# Fitting an antibody to a ferredoxin's loops

How do you grip a surface made mostly of loops, where aromatic rings, exposed backbone and charges of both signs lie side by side? That is the problem posed by this site on the benzene 1,2-dioxygenase system ferredoxin subunit, from the Terrabacteria group. Nothing here has been made or tested; structures and binding effects alike are predictions.

The target sequence: MIEHPVKVAELSELEPGAAVVIPPEVSGHSGPIALFNTDGGFRAVEDLCTHLGASLAKSRVEGNEVDCWLHHGRFCLDTGKATKYPAREQLATFPVEVRGTAVWLLP

The starting antibody Fv: VH: QVQLVQSGAEVKKPGASVKVSCKAFGYTFTDASIHWVRQAPGQGLEWVGWISANDGKTNYAQKFQGRVTMTRDTSISTAYMELSRLRSDDTAVYYCARNILQKQGFDIWGQGTMVTVSS VL: DIQMTQSPSSVSASVGDRVTIACRASESVYKSLNWYQQRPGKAPQLLIYAASNLASGVPSRFSGSGSGTDFTLTINSLQPEDFATYYCQQIYNSPITFGGGTKLEIK

Predicted structure:
Amino acid sequence: MIEHPVKVAELSELEPGAAVVIPPEVSGHSGPIALFNTDGGFRAVEDLCTHLGASLAKSRVEGNEVDCWLHHGRFCLDTGKATKYPAREQLATFPVEVRGTAVWLLP
Amino acid sequence: QVQLVQSGAEVKKPGASVKVSCKAFGYTFTDASIHWVRQAPGQGLEWVGWISANDGKTNYAQKFQGRVTMTRDTSISTAYMELSRLRSDDTAVYYCARNILQKQGFDIWGQGTMVTVSS
Amino acid sequence: DIQMTQSPSSVSASVGDRVTIACRASESVYKSLNWYQQRPGKAPQLLIYAASNLASGVPSRFSGSGSGTDFTLTINSLQPEDFATYYCQQIYNSPITFGGGTKLEIK
């Protein structure tokens, strides 16, 4: 469980269009979190695709959606909702904000 | 009964191509991906790549990029793998396997297709 | 690529024995680890998915444990039909990779 804001990246370390995995030992969440630098800002969702365990941080981002590399279902990065079959279940999302030169994950 | 049935054994010369088929029975073909895994004689399992039966998108292991093509025909619930520019170390049993959202892992496998590449 | 290392490469055991097979990933795959059984001349069969969940129809004498980089398959009270080769598989990141296999032979 994320109890307090935690710094998870420097802005200089995460290029536009890139993603990084935030481990549980950093976030306090029970599983890995994928952090994306999208055109619409930073977004954080659960890293493991809901049924298959494939990493979403390693998957292709198209617009505001991530396309799972394993089954090519899609999820909205703003809401976590499945947007393309065979994805069906919603991902947890995590609020993030930029503070100075760093990206912070919020409770 | 859910099953995957593959085409028969092939003997090929180096430089040729082979196309293996994998026909699905007993489930909605477009609800899953089809993975291809090979096993050289006496060796372990090696992932070749996969295809979404739904939209035909593919992902190939880098080792096979440029030599493998995966396709499917949803009207006959069949996936195909074509491997070109064959060489002797491509000799293996080639399996197709289903990966479906409701069950993780490759829960249904075809019987395998032996491809022998010899001069 | 994520390398999966299995140990031992082979093991001899008697009916009724408890057998443990190890699988190590070169980097964390979290819980995105499956186990397969392959009998001689047959296709592999799924035993365990997501590190610890029994696949449908798999006897309860099989169990899986671990997360991150270190995983274990355990067979309690070995039966004659359990003599086979066992493979771990990570599905966390492309390419999907398998361990080298552990051959279980009857003593």

Each step makes one mutation in the template, the best design so far. Binder residues carry a VH or VL prefix, and those without one belong to the target. Numbering runs sequentially along each chain.

## The VL loops

Before VL S94L goes on the order sheet, does it hurt binding? No, it is predicted to be essentially neutral, and the template stays. VL Ser94, in CDR-L3, rests against the target's Trp69, and leucine does the same. Nearby, VH Asn59 gains a hydrogen bond to Trp69 while VL Tyr92 loses its own. The greasier side chain seems to add little.

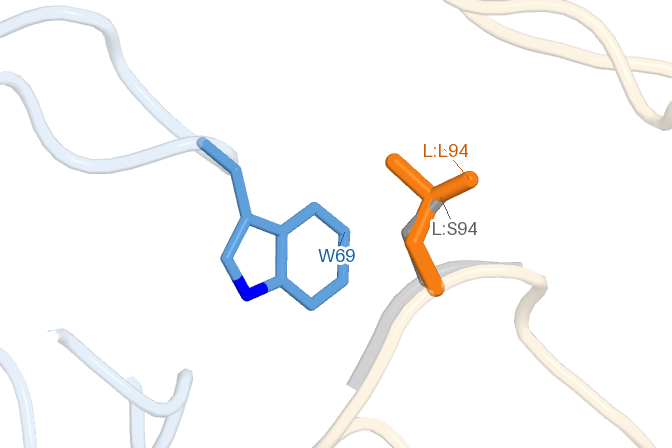
VL S94L beside Trp69, with the old side chain in gray, the new one in orange and the target in blue. In every panel, a dashed line is a polar contact in that particular model; only those that persist from model to model count as bonds in the text.

Does VL Y30K affect how the antibody binds? It seems to: predicted binding weakens sharply, so tyrosine stays. VL Tyr30, in CDR-L1, lies against Val21, Pro24 and Pro32. A flexible, charged lysine is probably a poor substitute for a flat ring on this nonpolar patch, though the variant cannot be placed reliably enough to read its contacts.

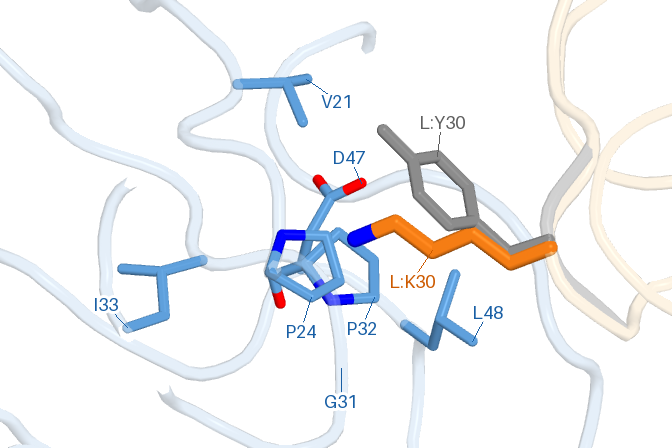
VL Y30K overlaid on the template's pose, near Val21, Pro24 and Pro32.

## The VH loops around Tyr85 and His71

VH N54F: keep or toss, binding-wise? Keep; predicted binding improves, and this becomes the template. VH Asn54, in CDR-H2, only grazes Tyr85, whereas phenylalanine settles against it. A backbone hydrogen bond also appears between VH Gln104 and His51. The likely gain is that an aromatic ring covers tyrosine surface that a small amide leaves unused.

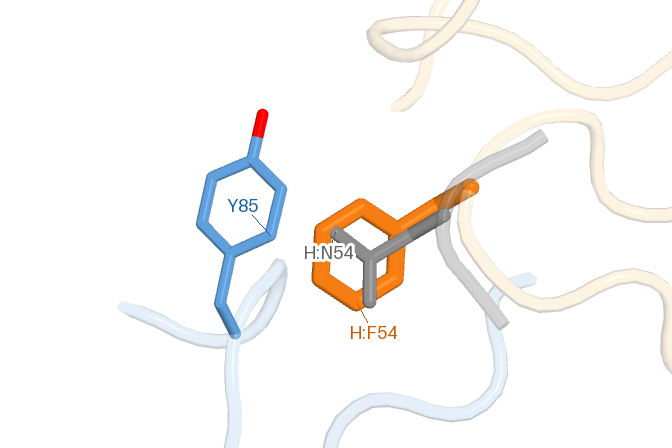
VH N54F beside the target's Tyr85.

Does VH L101F improve complementarity at the interface? Yes, modelled binding improves, and the mutation carries forward. VH Leu101, in CDR-H3, touches His71 and Pro86. Phenylalanine keeps both and reaches Tyr85 too, suggesting that a broad ring fits this cluster of cyclic side chains better. Elsewhere, VH Trp50 picks up a hydrogen bond to the Trp69 backbone, while the one between VH Gln104 and His51 goes.

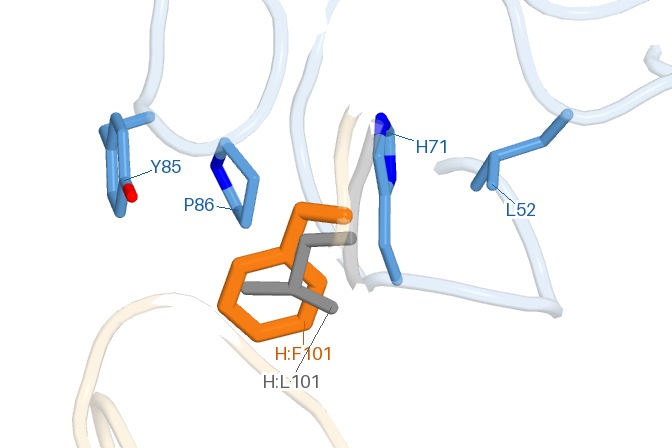
VH L101F among Leu52, His71, Tyr85 and Pro86.

Would ordering VH S52L cost any binding? Yes, binding is predicted to suffer, so serine stays. VH Ser52, in CDR-H2, has no consistent contact with the target. Leucine reaches His71 and His72, and VH Phe54 now meets Pro86. But VH Trp50 loses its Trp69 hydrogen bond and its His71 contact, and VH Asp55 loses its salt bridge to Lys84. The added bulk appears to unsettle useful neighbours.

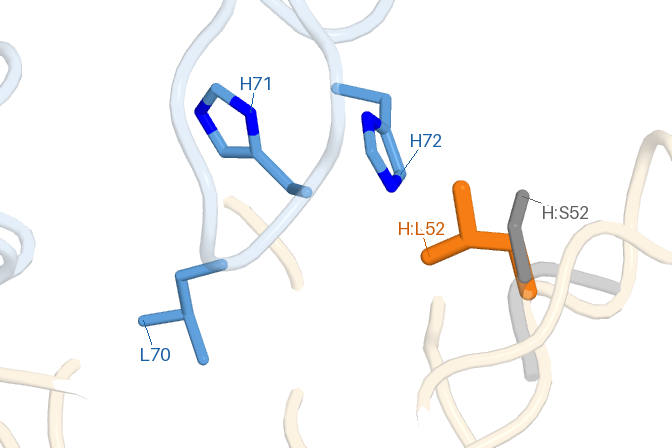
VH S52L with Leu70, His71 and His72.

## The residues surrounding Trp69

Does VL Y92A make a difference to binding? It appears to: computed binding is far weaker, and the template is unchanged. VL Tyr92, in CDR-L3, hydrogen-bonds to Asp47, leans on Leu48 and Ser55, and uses its backbone to bond with Ser55 and Trp69. Alanine keeps only the backbone link to Ser55. VL Tyr30 gains contact with Leu48, but that apparently cannot replace a side chain offering both a ring and a hydroxyl.

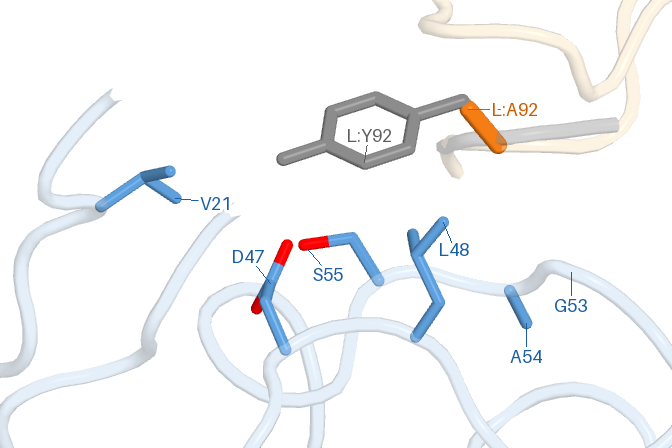
VL Y92A near Asp47, Leu48 and Ser55.

Keep or toss VL S94Y? Toss; predicted binding worsens. Tyrosine touches Trp69 just as serine does, so the contacts do not explain the loss. Since leucine is tolerated here, the position may accept moderate bulk but not a long, rigid ring.

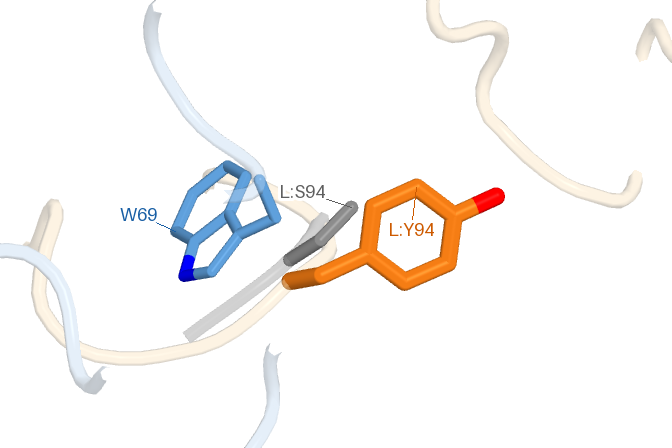
VL S94Y next to the target's Trp69.

Does VH W50Y make for a better fit? No, predicted binding is about the same, and the template keeps tryptophan. VH Trp50, in CDR-H2, lies along Leu70, His71 and His72 and hydrogen-bonds to the Trp69 backbone. Tyrosine gives up the His71 contact, retains the rest, and adds hydrogen bonds to His72 and the Leu70 backbone. The polar gains plausibly offset the smaller ring.

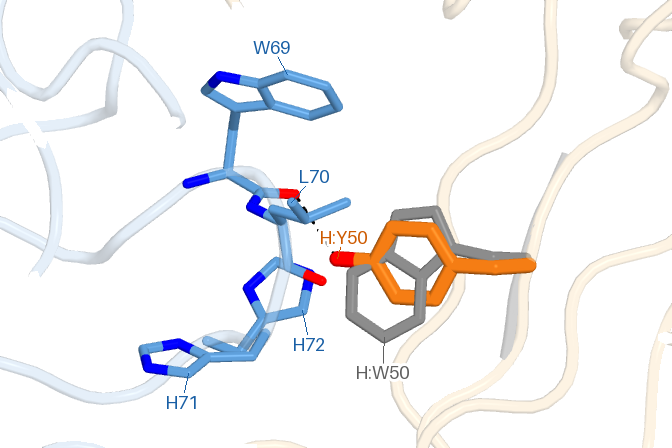
VH W50Y alongside Trp69, Leu70, His71 and His72.

## The VL side, from Pro24 to Lys58

Before ordering VL Y30R, should we expect it to hurt? Yes, predicted binding suffers badly, and the mutation is dropped. In this template VL Tyr30 sits against Pro24 and Pro32; with arginine, the modelled complex is too uncertain to interpret. Together with the lysine result, this suggests that the patch prefers a ring to a long cation, although losing the ring and adding the charge cannot be separated.

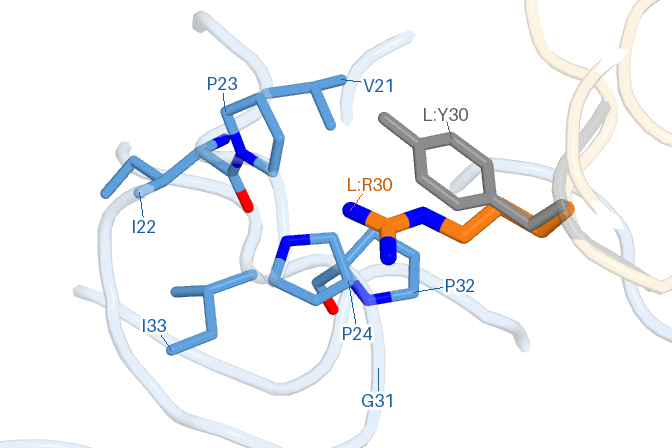
VL Y30R superimposed on the template's pose, near Val21, Pro23, Pro24 and Pro32.

Does VL S32T change how the target is held? It seems to: modelled binding weakens, so serine remains. Either residue at this CDR-L1 position nestles against Gly53 and hydrogen-bonds to its backbone, and the variant even adds a bond from VH Gln104 to the Leu52 backbone. The contacts give no clear cause, though threonine's extra methyl may be awkward so close to the target's main chain.

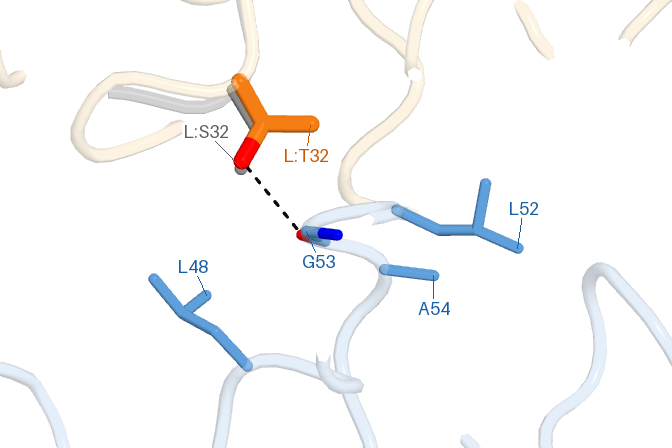
VL S32T with Leu48, Leu52, Gly53 and Ala54.

Is VL N93R one to keep or toss? Toss; predicted binding is much worse. VL Asn93, in CDR-L3, rests against Lys58, and the arginine variant yields no trustworthy arrangement on the target. Repulsion between positive charges is a reasonable guess, and arginine's size could contribute.

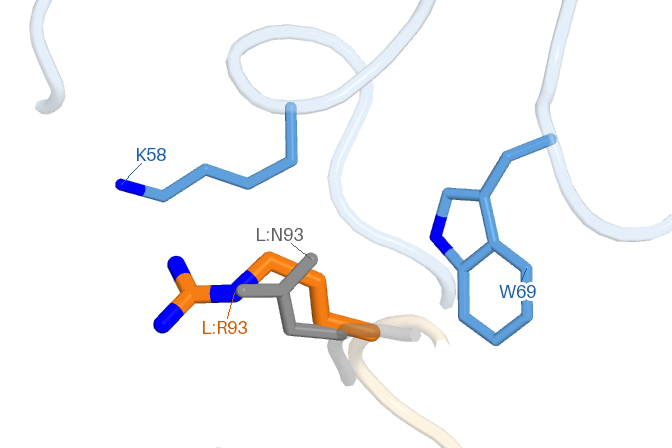
VL N93R laid onto the template's pose, beside Lys58 and Trp69.

## The VH side, from Lys84 to Arg88

Does VH K57D improve complementarity with the target? Yes, predicted binding improves, and the template takes it on. VH Lys57, in CDR-H2, touches His72 but sits close to the positive Arg74 and Lys84. Its salt bridge to Asp67, seen in the starting design, is already absent before this step. Aspartate keeps the His72 contact without forming a salt bridge here, so relief of repulsion is the likeliest explanation.

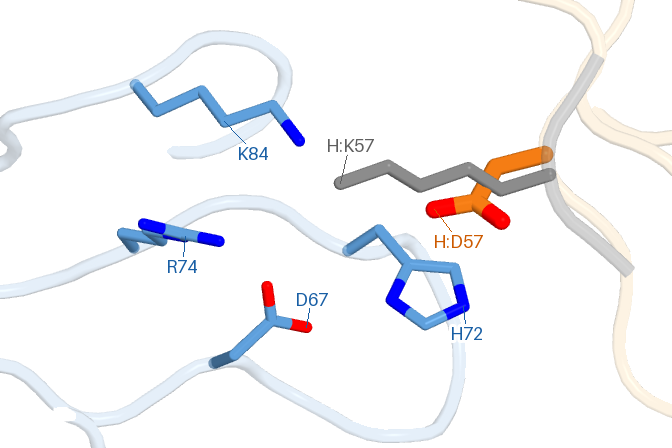
VH K57D amid Asp67, His72, Arg74 and Lys84.

If VH F101L goes on the order sheet, does binding pay for it? Yes, computed binding weakens, and phenylalanine stays. The restored leucine touches Tyr85 and Pro86 but misses His71. Polar contacts also reshuffle: among other changes, VH Asp31 loses its hydrogen bond to Tyr85 and VH Asp57 gains a salt bridge to Lys84. In both backgrounds, leucine seems unable to span the whole cluster.

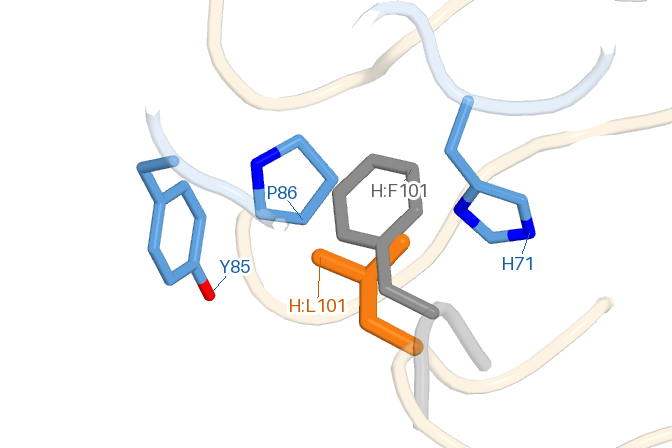
VH F101L against His71, Tyr85 and Pro86.

Does VH Q102D affect binding? It doesn't appear to in the prediction, so the template stands. VH Gln102, in CDR-H3, hydrogen-bonds to the Pro86 backbone and lies against Arg88. Aspartate exchanges these for a salt bridge with Arg88. The trade looks even, perhaps because charged groups must shed water to pair.

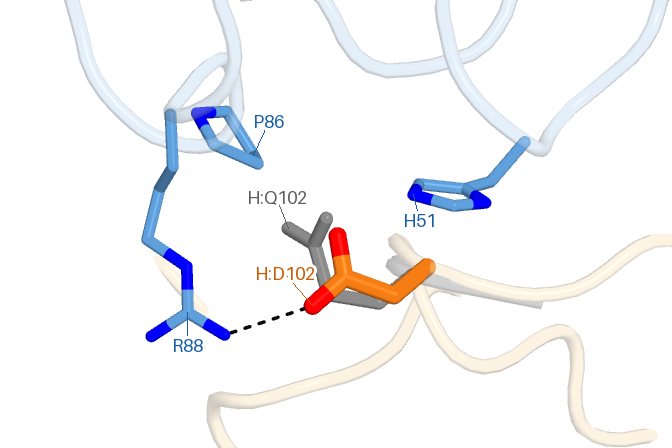
VH Q102D near His51, Pro86 and Arg88.

VH F101E: keep it or toss it? Toss; predicted binding falls steeply. Glutamate abandons His71, Tyr85 and Pro86 for Arg88, touching it and hydrogen-bonding to its backbone. VH Gln102 loses its bond to Pro86, and new polar links from VH Trp50 to Leu70 and VH Asp57 to Lys84 do not compensate. A carboxylate probably cannot supply the nonpolar cover this spot rewards.

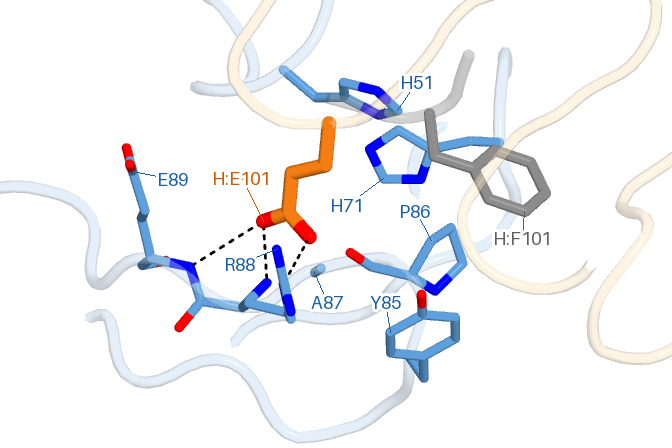
VH F101E with His71, Tyr85, Pro86 and Arg88.

## The whole interface

The best design of the series carries VH N54F, VH K57D and VH L101F. It is predicted to bind far better than the start, with a confidently modelled interface.

Its sequence: VH: QVQLVQSGAEVKKPGASVKVSCKAFGYTFTDASIHWVRQAPGQGLEWVGWISAFDGDTNYAQKFQGRVTMTRDTSISTAYMELSRLRSDDTAVYYCARNIFQKQGFDIWGQGTMVTVSS VL: DIQMTQSPSSVSASVGDRVTIACRASESVYKSLNWYQQRPGKAPQLLIYAASNLASGVPSRFSGSGSGTDFTLTINSLQPEDFATYYCQQIYNSPITFGGGTKLEIK

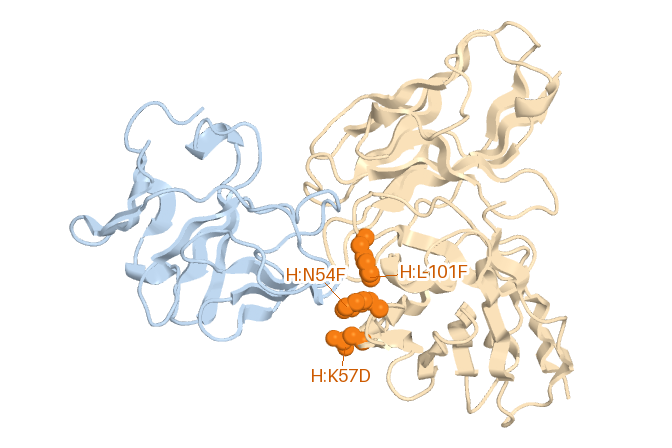
The final complex, with the target in pale blue, the binder in pale orange and the side chains that differ from the start as orange spheres.

The predictions favor an interface carried by aromatic rings: phenylalanine at VH 54 against Tyr85, phenylalanine at VH 101 across His71, Tyr85 and Pro86, tyrosine at VL 30 on the proline patch, and tyrosine at VL 92 reaching Asp47 and Leu48. At VH 50, tryptophan and tyrosine serve about equally well. Near Arg74 and Lys84, VH 57 does better as aspartate than as lysine, while VH 102 accepts glutamine or aspartate.

They disfavor positive side chains at VL 30 and VL 93, glutamate at VH 101, and stripping the ring from VL 92. Serine is the safer choice at VH 52 and VL 32, and VL 94 tolerates leucine but loses ground with tyrosine. Extra bulk is expected to pay around Tyr85, but not where it crowds contacts the binder already makes.